# Nanobody variants against bacterial flavodoxin

Target, bacterial flavodoxin: MKIGLFYGTTSAATEEVANLIQENLESCEVELFDIYKEPLEKISEFENIIIGCPTWDIGLLQEDWRSKFDELDSIDFSNKKVAYFGCGDQHVYSGTFLDALGTLEEKITAKGGSTIGLWPVDGYSFDYSKAQKDDKFVGLGIDNDNEPELTEERVEAWCKQIESEFA

Starting nanobody, numbered sequentially along the chain: QVQLVESGGGLVQPGGSLRLSCAASGFTIEDSPMEWVRQAPGKGPEWIAVIFRDGYTMRTDSTKGRFTISRDNAKNTLYLQMTSLKPEDTALYYCAKPIPGAGFLSYPYRGPGTQVTVSS

Folding the sequences together gives this model.
Amino acid sequence: MKIGLFYGTTSAATEEVANLIQENLESCEVELFDIYKEPLEKISEFENIIIGCPTWDIGLLQEDWRSKFDELDSIDFSNKKVAYFGCGDQHVYSGTFLDALGTLEEKITAKGGSTIGLWPVDGYSFDYSKAQKDDKFVGLGIDNDNEPELTEERVEAWCKQIESEFA
Amino acid sequence: QVQLVESGGGLVQPGGSLRLSCAASGFTIEDSPMEWVRQAPGKGPEWIAVIFRDGYTMRTDSTKGRFTISRDNAKNTLYLQMTSLKPEDTALYYCAKPIPGAGFLSYPYRGPGTQVTVSS
Repeated sequence: MKIGLFYGTTSAATEEVANLIQENLESCEVELFDIYKEPLEKISEFENIIIGCPTWDIGLLQEDWRSKFDELDSIDFSNKKVAYFGCGDQHVYSGTFLDALGTLEEKITAKGGSTIGLWPVDGYSFDYSKAQKDDKFVGLGIDNDNEPELTEERVEAWCKQIESEFA
Repeated sequence: QVQLVESGGGLVQPGGSLRLSCAASGFTIEDSPMEWVRQAPGKGPEWIAVIFRDGYTMRTDSTKGRFTISRDNAKNTLYLQMTSLKPEDTALYYCAKPIPGAGFLSYPYRGPGTQVTVSS
């Protein structure tokens, strides 16, 4: 199964999680694309998409996603399954935890994308998230500031889940 | 090797103005987003403003437009122009090279801060 993973990273933190996801999708051909270096049009080559974006400050997108956000309007996501992941700090930014995932998911769904990889909010402590729908986030939240010991098991479990959901 | 040093703080009367400076070394300030964060006594950090690599800026609504972030790339220096200062602006002000997805307290690249005290 061929998967395109598109991520925005400033300090390599998101890139490190992207590499871990690739490692945990052993039966898949995962190609990594740093959206600073690669054109977003590459998304059109894949039916199975993973999107990576950290959330920071008042719910901001990572800079490369912010600058290329409108380019998503020219991409047809019909028949594409899209999974989301991102780093955030659930305590320091408790009122905007993972908001970037919600912002991207809303945009991509409006262009026909099918969201997979919904992840339980249970086990997180935050006040508000644009990424929350009922009892789940629209994607995987990673908090290396407060819960770094959970990152590997969260990624492993999520990868098993999305591998099944892509199929 | 990255170093950030804030200056320009001090005691000021309500309604006054200050310009904070942040001298950067060990990297080119234009090649990274840069931000100002403040922390009042007994409170958590509060984000103030960011300037992106392309020069686009955003700022918190909580200061109601009274603070403006800018930079001088030739001097490798970040600024925060503060006007109409109020007692609630009293805080330690930090400049930082942020890590998106991490909290301010985890940033390895931030200065020691400069104290701003607004009191009559």

All structures and effects described here are computed predictions, and none comes from a binding experiment.

## P100D

P100, in the nanobody's CDR3, rests against target residues T10, P54 and W56. Replacing it with aspartate is predicted to improve binding, and this variant becomes the parent.

D100 hydrogen bonds to the target's T9 and W56 and to the backbone of T10 and S11. Next door, the binder's G101 trades a backbone hydrogen bond with target T55 for one with D89. In flavodoxins, the loop around T9 to S11 normally cradles the phosphate of the flavin cofactor. A carboxylate probably suits this loop because it can accept several hydrogen bonds, which a proline ring cannot.

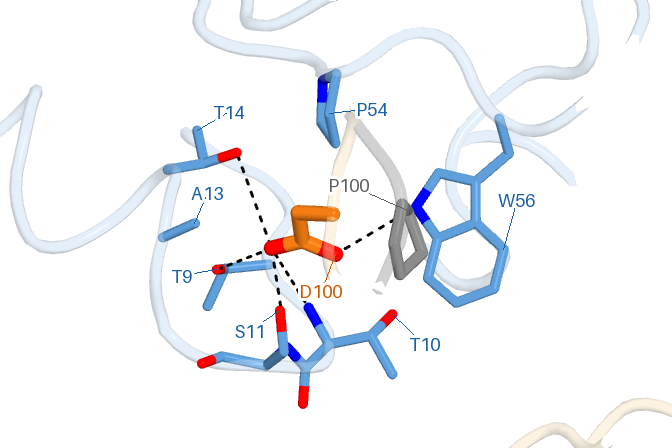
P100D, with the old side chain in gray, the new one in orange and target residues, including T9, T10, S11 and W56, in blue. Only one of the repeated predictions is pictured each time, with dashes for its possible hydrogen bonds; the description keeps to bonds found in a majority of the models.

## D100A

This substitution trims the binder's D100, with its hydrogen bonds to target T9, T10, S11 and W56, to a methyl group. It is predicted to impair binding severely, so the parent keeps D100.

The variant cannot be placed on the target with confidence. An alanine side chain makes no hydrogen bonds, which suggests that the aspartate contributes more than the mere removal of proline.

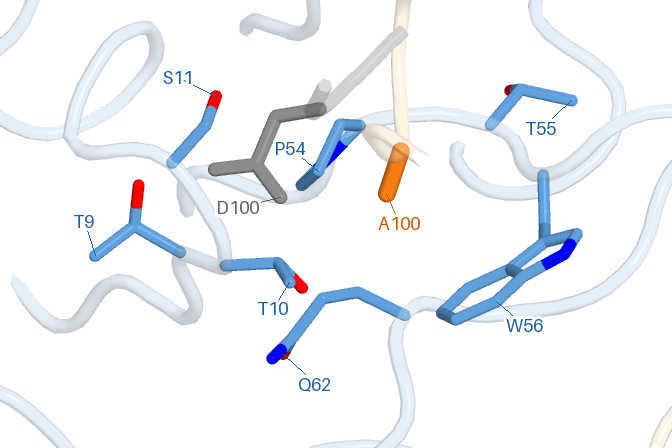
D100A beside target residues T9, T10, S11, P54 and W56.

## E35N

E35, in the binder's CDR1, lies close to the like-charged D57 of the target. Exchanging it for the shorter, neutral asparagine is predicted to impair binding greatly, and E35 stays.

No reliable model of the complex emerges. Removing an apparent repulsion might have been expected to help, and the contacts do not explain why the opposite happens.

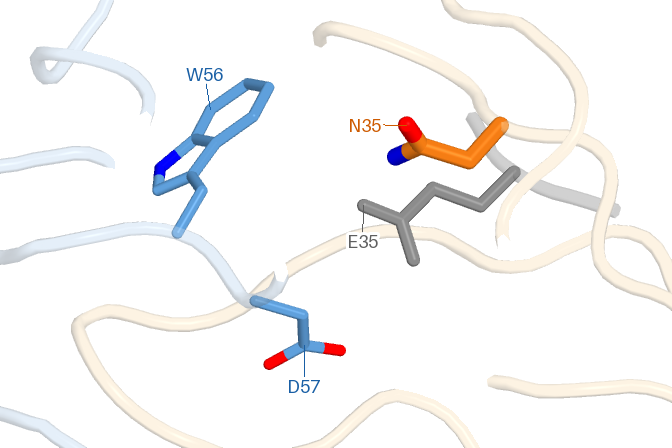
E35N with target residues W56 and D57.

## G103S

G103 in CDR3 uses its backbone to hydrogen bond to target D89 and D145. Serine here is predicted to improve binding substantially, and it joins D100 in the parent.

S103 bonds to both target aspartates through its side chain, keeps the backbone bond to D145 and sits against D89, V92 and Y93. The binder's D100 also gains packing against target W56. The likely benefit is a small hydrogen bond donor that complements an acidic patch while filling space left empty by glycine.

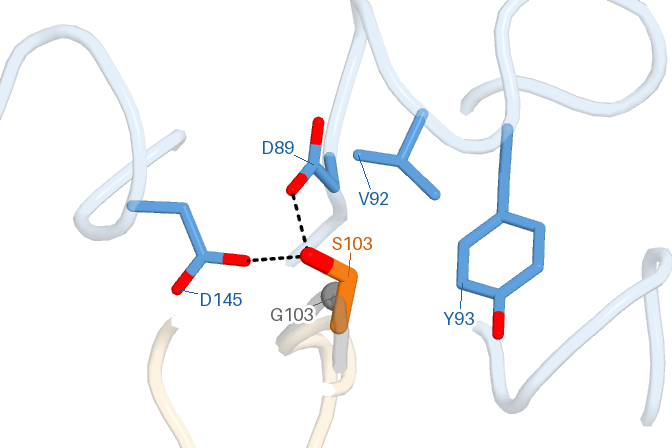
G103S among target residues D89, V92, Y93 and D145.

## G101H

The binder's G101, in CDR3, makes light contact with target P54, T55, W56, C87, G88, D89 and D145. A histidine in its place is predicted to impair binding sharply, and the parent retains glycine.

The prediction does not settle on a trustworthy binding mode. With so many target residues around this position, there is probably no room for a ring, and the loop may also need glycine's backbone flexibility.

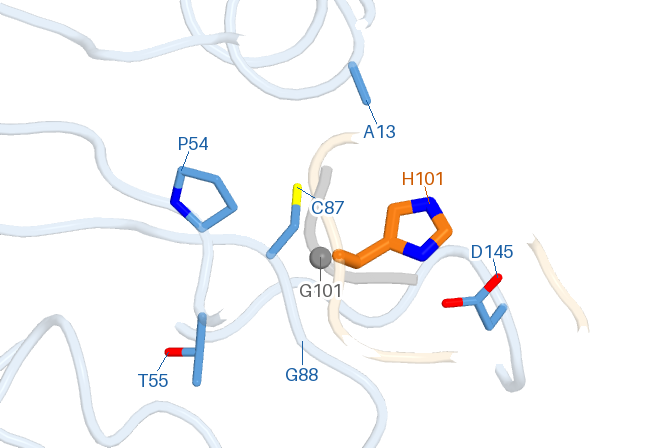
G101H with target residues P54, T55, C87, G88 and D145.

## D100L

In the parent, D100 hydrogen bonds to target T9, T10, S11 and W56 and also touches P54. Leucine, which is similarly branched but nonpolar, is predicted to impair binding severely and is not kept.

As with alanine, the position of the nanobody on the target becomes uncertain. Proline, alanine and leucine all fall short of aspartate, so the site appears to need polar bonds that hydrophobic bulk cannot replace.

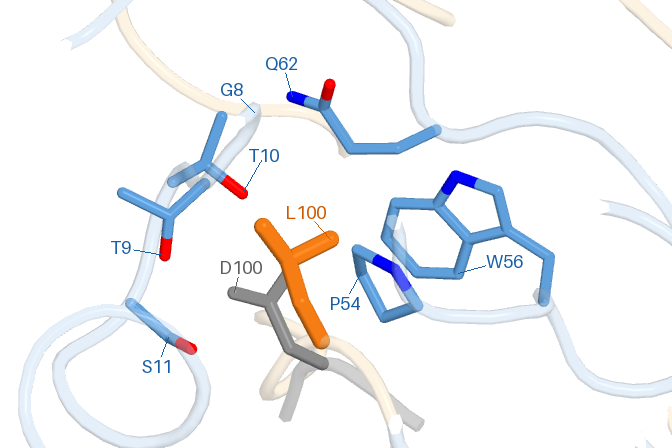
D100L beside target residues T9, T10, S11, P54 and W56.

## E35L

This variant puts leucine in place of the binder's E35, the acid near target D57. The substitution is predicted to impair binding by a wide margin, leaving the parent unchanged.

Again there is no dependable complex to inspect. Both a polar and a nonpolar neutral residue fare poorly here, for reasons the contacts do not reveal. The glutamate may support the nanobody's own conformation, but that is conjecture.

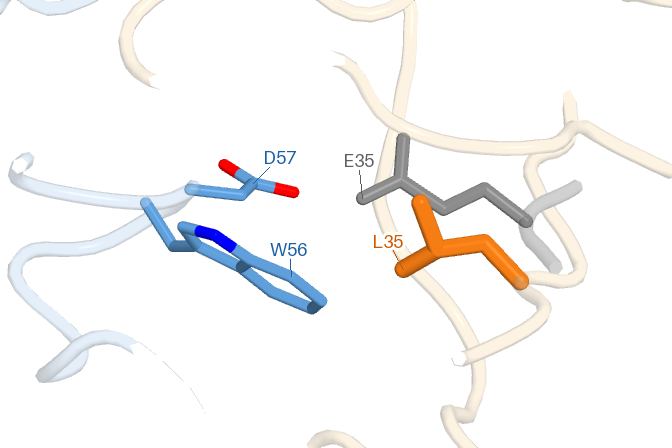
E35L with target residues W56 and D57.

## M58E

M58 in the binder's CDR2 leans on target L60. Changing it to glutamate is predicted to improve binding, so E58 is carried forward with D100 and S103.

E58 still lies against L60, and the binder's F52 now reaches that leucine too, while D100 loses its packing against target W56. The glutamate's methylene groups may preserve the contact while its tip tolerates solvent. It gains no salt bridge, however, and the contacts explain the improvement only in part.

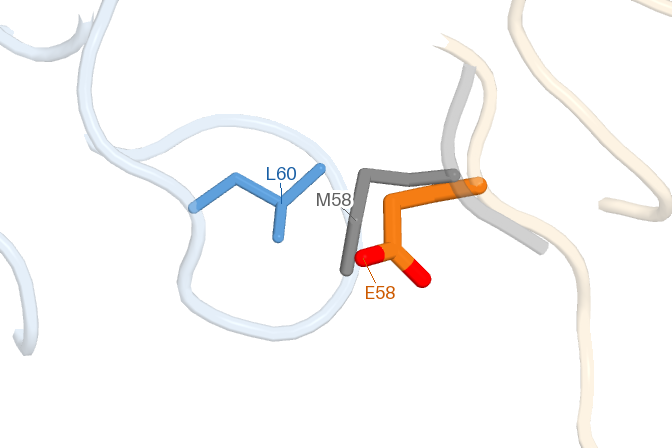
M58E next to target residue L60.

## Y107R

Y107 in the binder's CDR3 only grazes target D57. Arginine at this position is predicted to impair binding strongly, and the tyrosine remains.

R107 forms a salt bridge with target D145, but the binder's S103 loses its side-chain hydrogen bond to that aspartate and its contact with target Y93. Arginine may compete with serine for D145, or the loss of the tyrosine ring may unsettle CDR3. A new charge pair has to be weighed against the contacts that disappear with it.

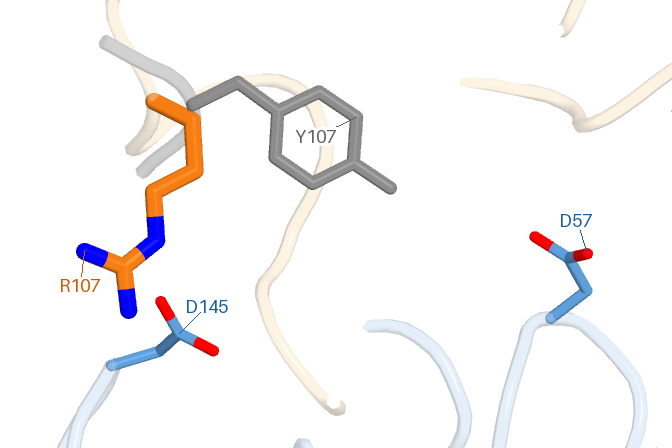
Y107R with target residues D57 and D145.

## I99F

The binder's I99, just before D100 in CDR3, touches target S11. Enlarging it to phenylalanine is predicted to impair binding greatly, so the parent keeps isoleucine.

F99 reaches target A13 as well as S11. Elsewhere, the binder loses the hydrogen bonds from D100 to target W56 and from the S103 side chain to D145, along with F52's contact with L60. The ring probably shifts the nanobody enough to disturb its polar anchors.

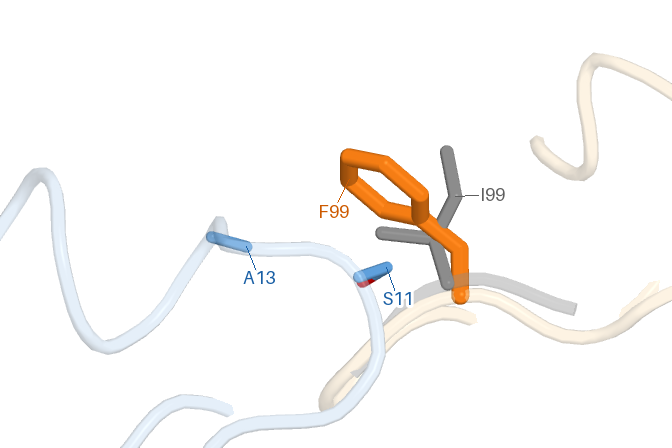
I99F beside target residues S11 and A13.

## R53Y

R53 in CDR2 forms salt bridges with E63 and D64 on a target helix, and its backbone hydrogen bonds to E63. With tyrosine here, predicted binding is heavily impaired, and the variant is set aside.

Y53 lies against target Y36 and E63 and hydrogen bonds to D64, but both salt bridges and the backbone bond are gone. A neutral ring seems a poor substitute for a positive charge facing two acids.

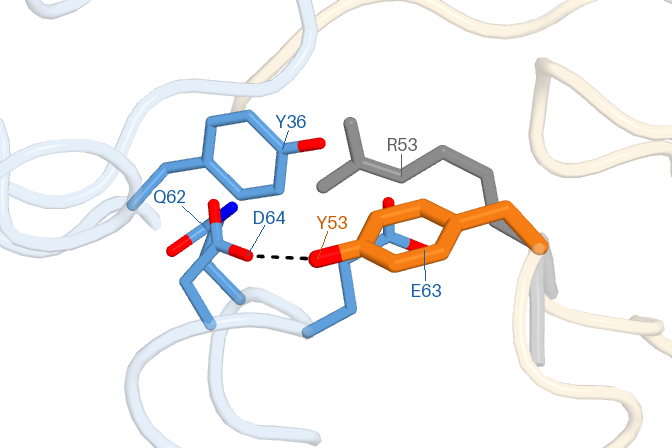
R53Y with target residues Y36, Q62, E63 and D64.

## Y56F

Y56 in the binder's CDR2 rests on target R66. Removing its hydroxyl to give phenylalanine is predicted to leave binding essentially unchanged, and the parent keeps Y56.

F56 makes the same contact with R66. The ring therefore appears to supply the interaction, with little help from the hydroxyl.

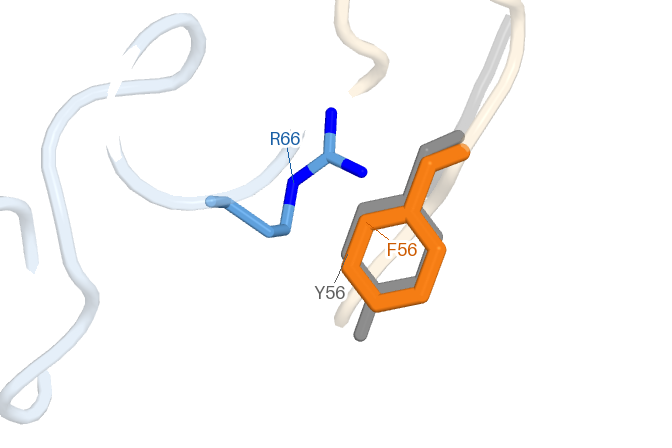
Y56F next to target residue R66.

## A102V

A102 sits between G101 and S103 in the binder's CDR3 and brushes target Y93 and D145. Valine is predicted to impair binding sharply and is not carried forward.

V102 presses more closely on D145, while the binder's D100 loses a hydrogen bond that it makes to target T14 in the parent. The branched side chain may distort this closely fitted stretch of loop, with effects that reach two residues away.

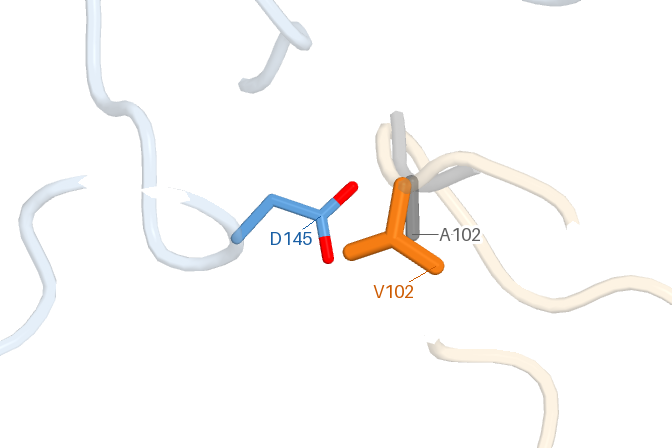
A102V next to target residue D145.

## F52H

F52 in CDR2 nestles against target W56, L60 and E63. The smaller, more polar histidine is predicted to impair binding, so phenylalanine stays.

H52 keeps only the contact with E63, although the binder's framework residue W47 now touches target L60. The nonpolar surface of W56 and L60 is probably better covered by a phenyl ring.

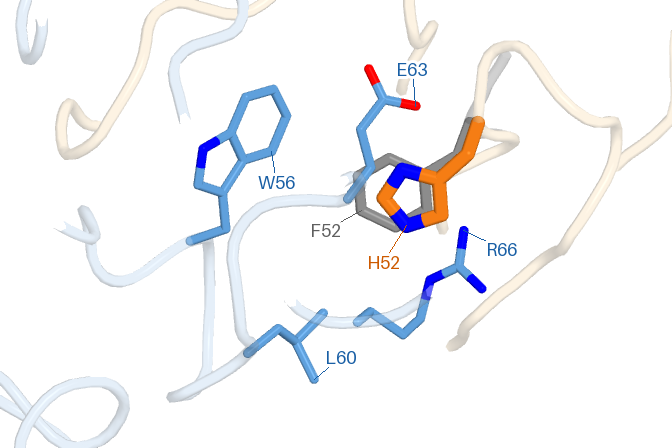
F52H with target residues W56, L60, E63 and R66.

## R53Q

Here glutamine, long and polar but uncharged, replaces the binder's R53, the partner of target E63 and D64. The change is predicted to impair binding severely, and R53 is retained.

Q53 preserves the backbone hydrogen bond and the packing with E63 but loses both salt bridges. Together with the tyrosine variant, this points to positive charge as the likely requirement.

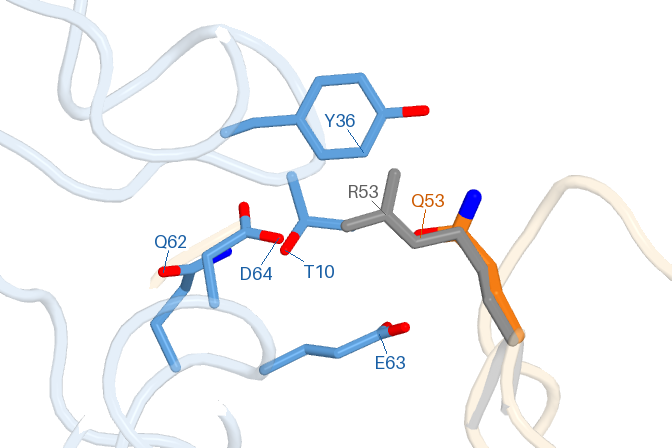
R53Q with target residues Y36, Q62, E63 and D64.

## M58E+P100D+G103S

The best design of the series carries M58E+P100D+G103S. It is predicted to bind far better than the starting nanobody, and its interface is modelled with confidence.

Final sequence: QVQLVESGGGLVQPGGSLRLSCAASGFTIEDSPMEWVRQAPGKGPEWIAVIFRDGYTERTDSTKGRFTISRDNAKNTLYLQMTSLKPEDTALYYCAKPIDGASFLSYPYRGPGTQVTVSS

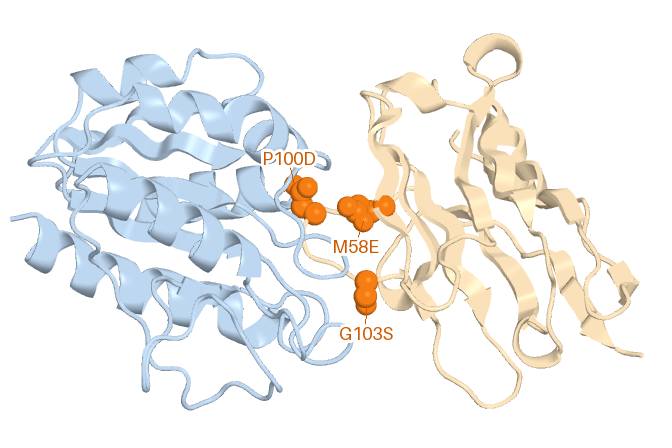
The final complex, with flavodoxin in pale blue, the nanobody in pale orange and the side chains of M58E+P100D+G103S as orange spheres.

## What flavodoxin wants from a binder

The predictions favor a compact CDR3 that places short polar side chains against the target's loops. Aspartate at binder position 100 engages target T9, T10, S11, T14 and W56, while serine at 103 bonds to D89 and D145. Between them, glycine at 101 and alanine at 102 are preferred to the larger residues tried, as is isoleucine at 99.

In CDR2, the models favor arginine at 53 opposite target E63 and D64, a hydrophobic ring at 52 against W56 and L60, and glutamate over methionine at 58. Either tyrosine or phenylalanine serves at 56, against target R66.

The predictions argue against nonpolar residues at binder position 100, added bulk around it and loss of the charge at 53. They also caution against judging a residue by one contact: E35 is favored despite a nearby like charge, and Y107 is preferred to an arginine that adds a salt bridge.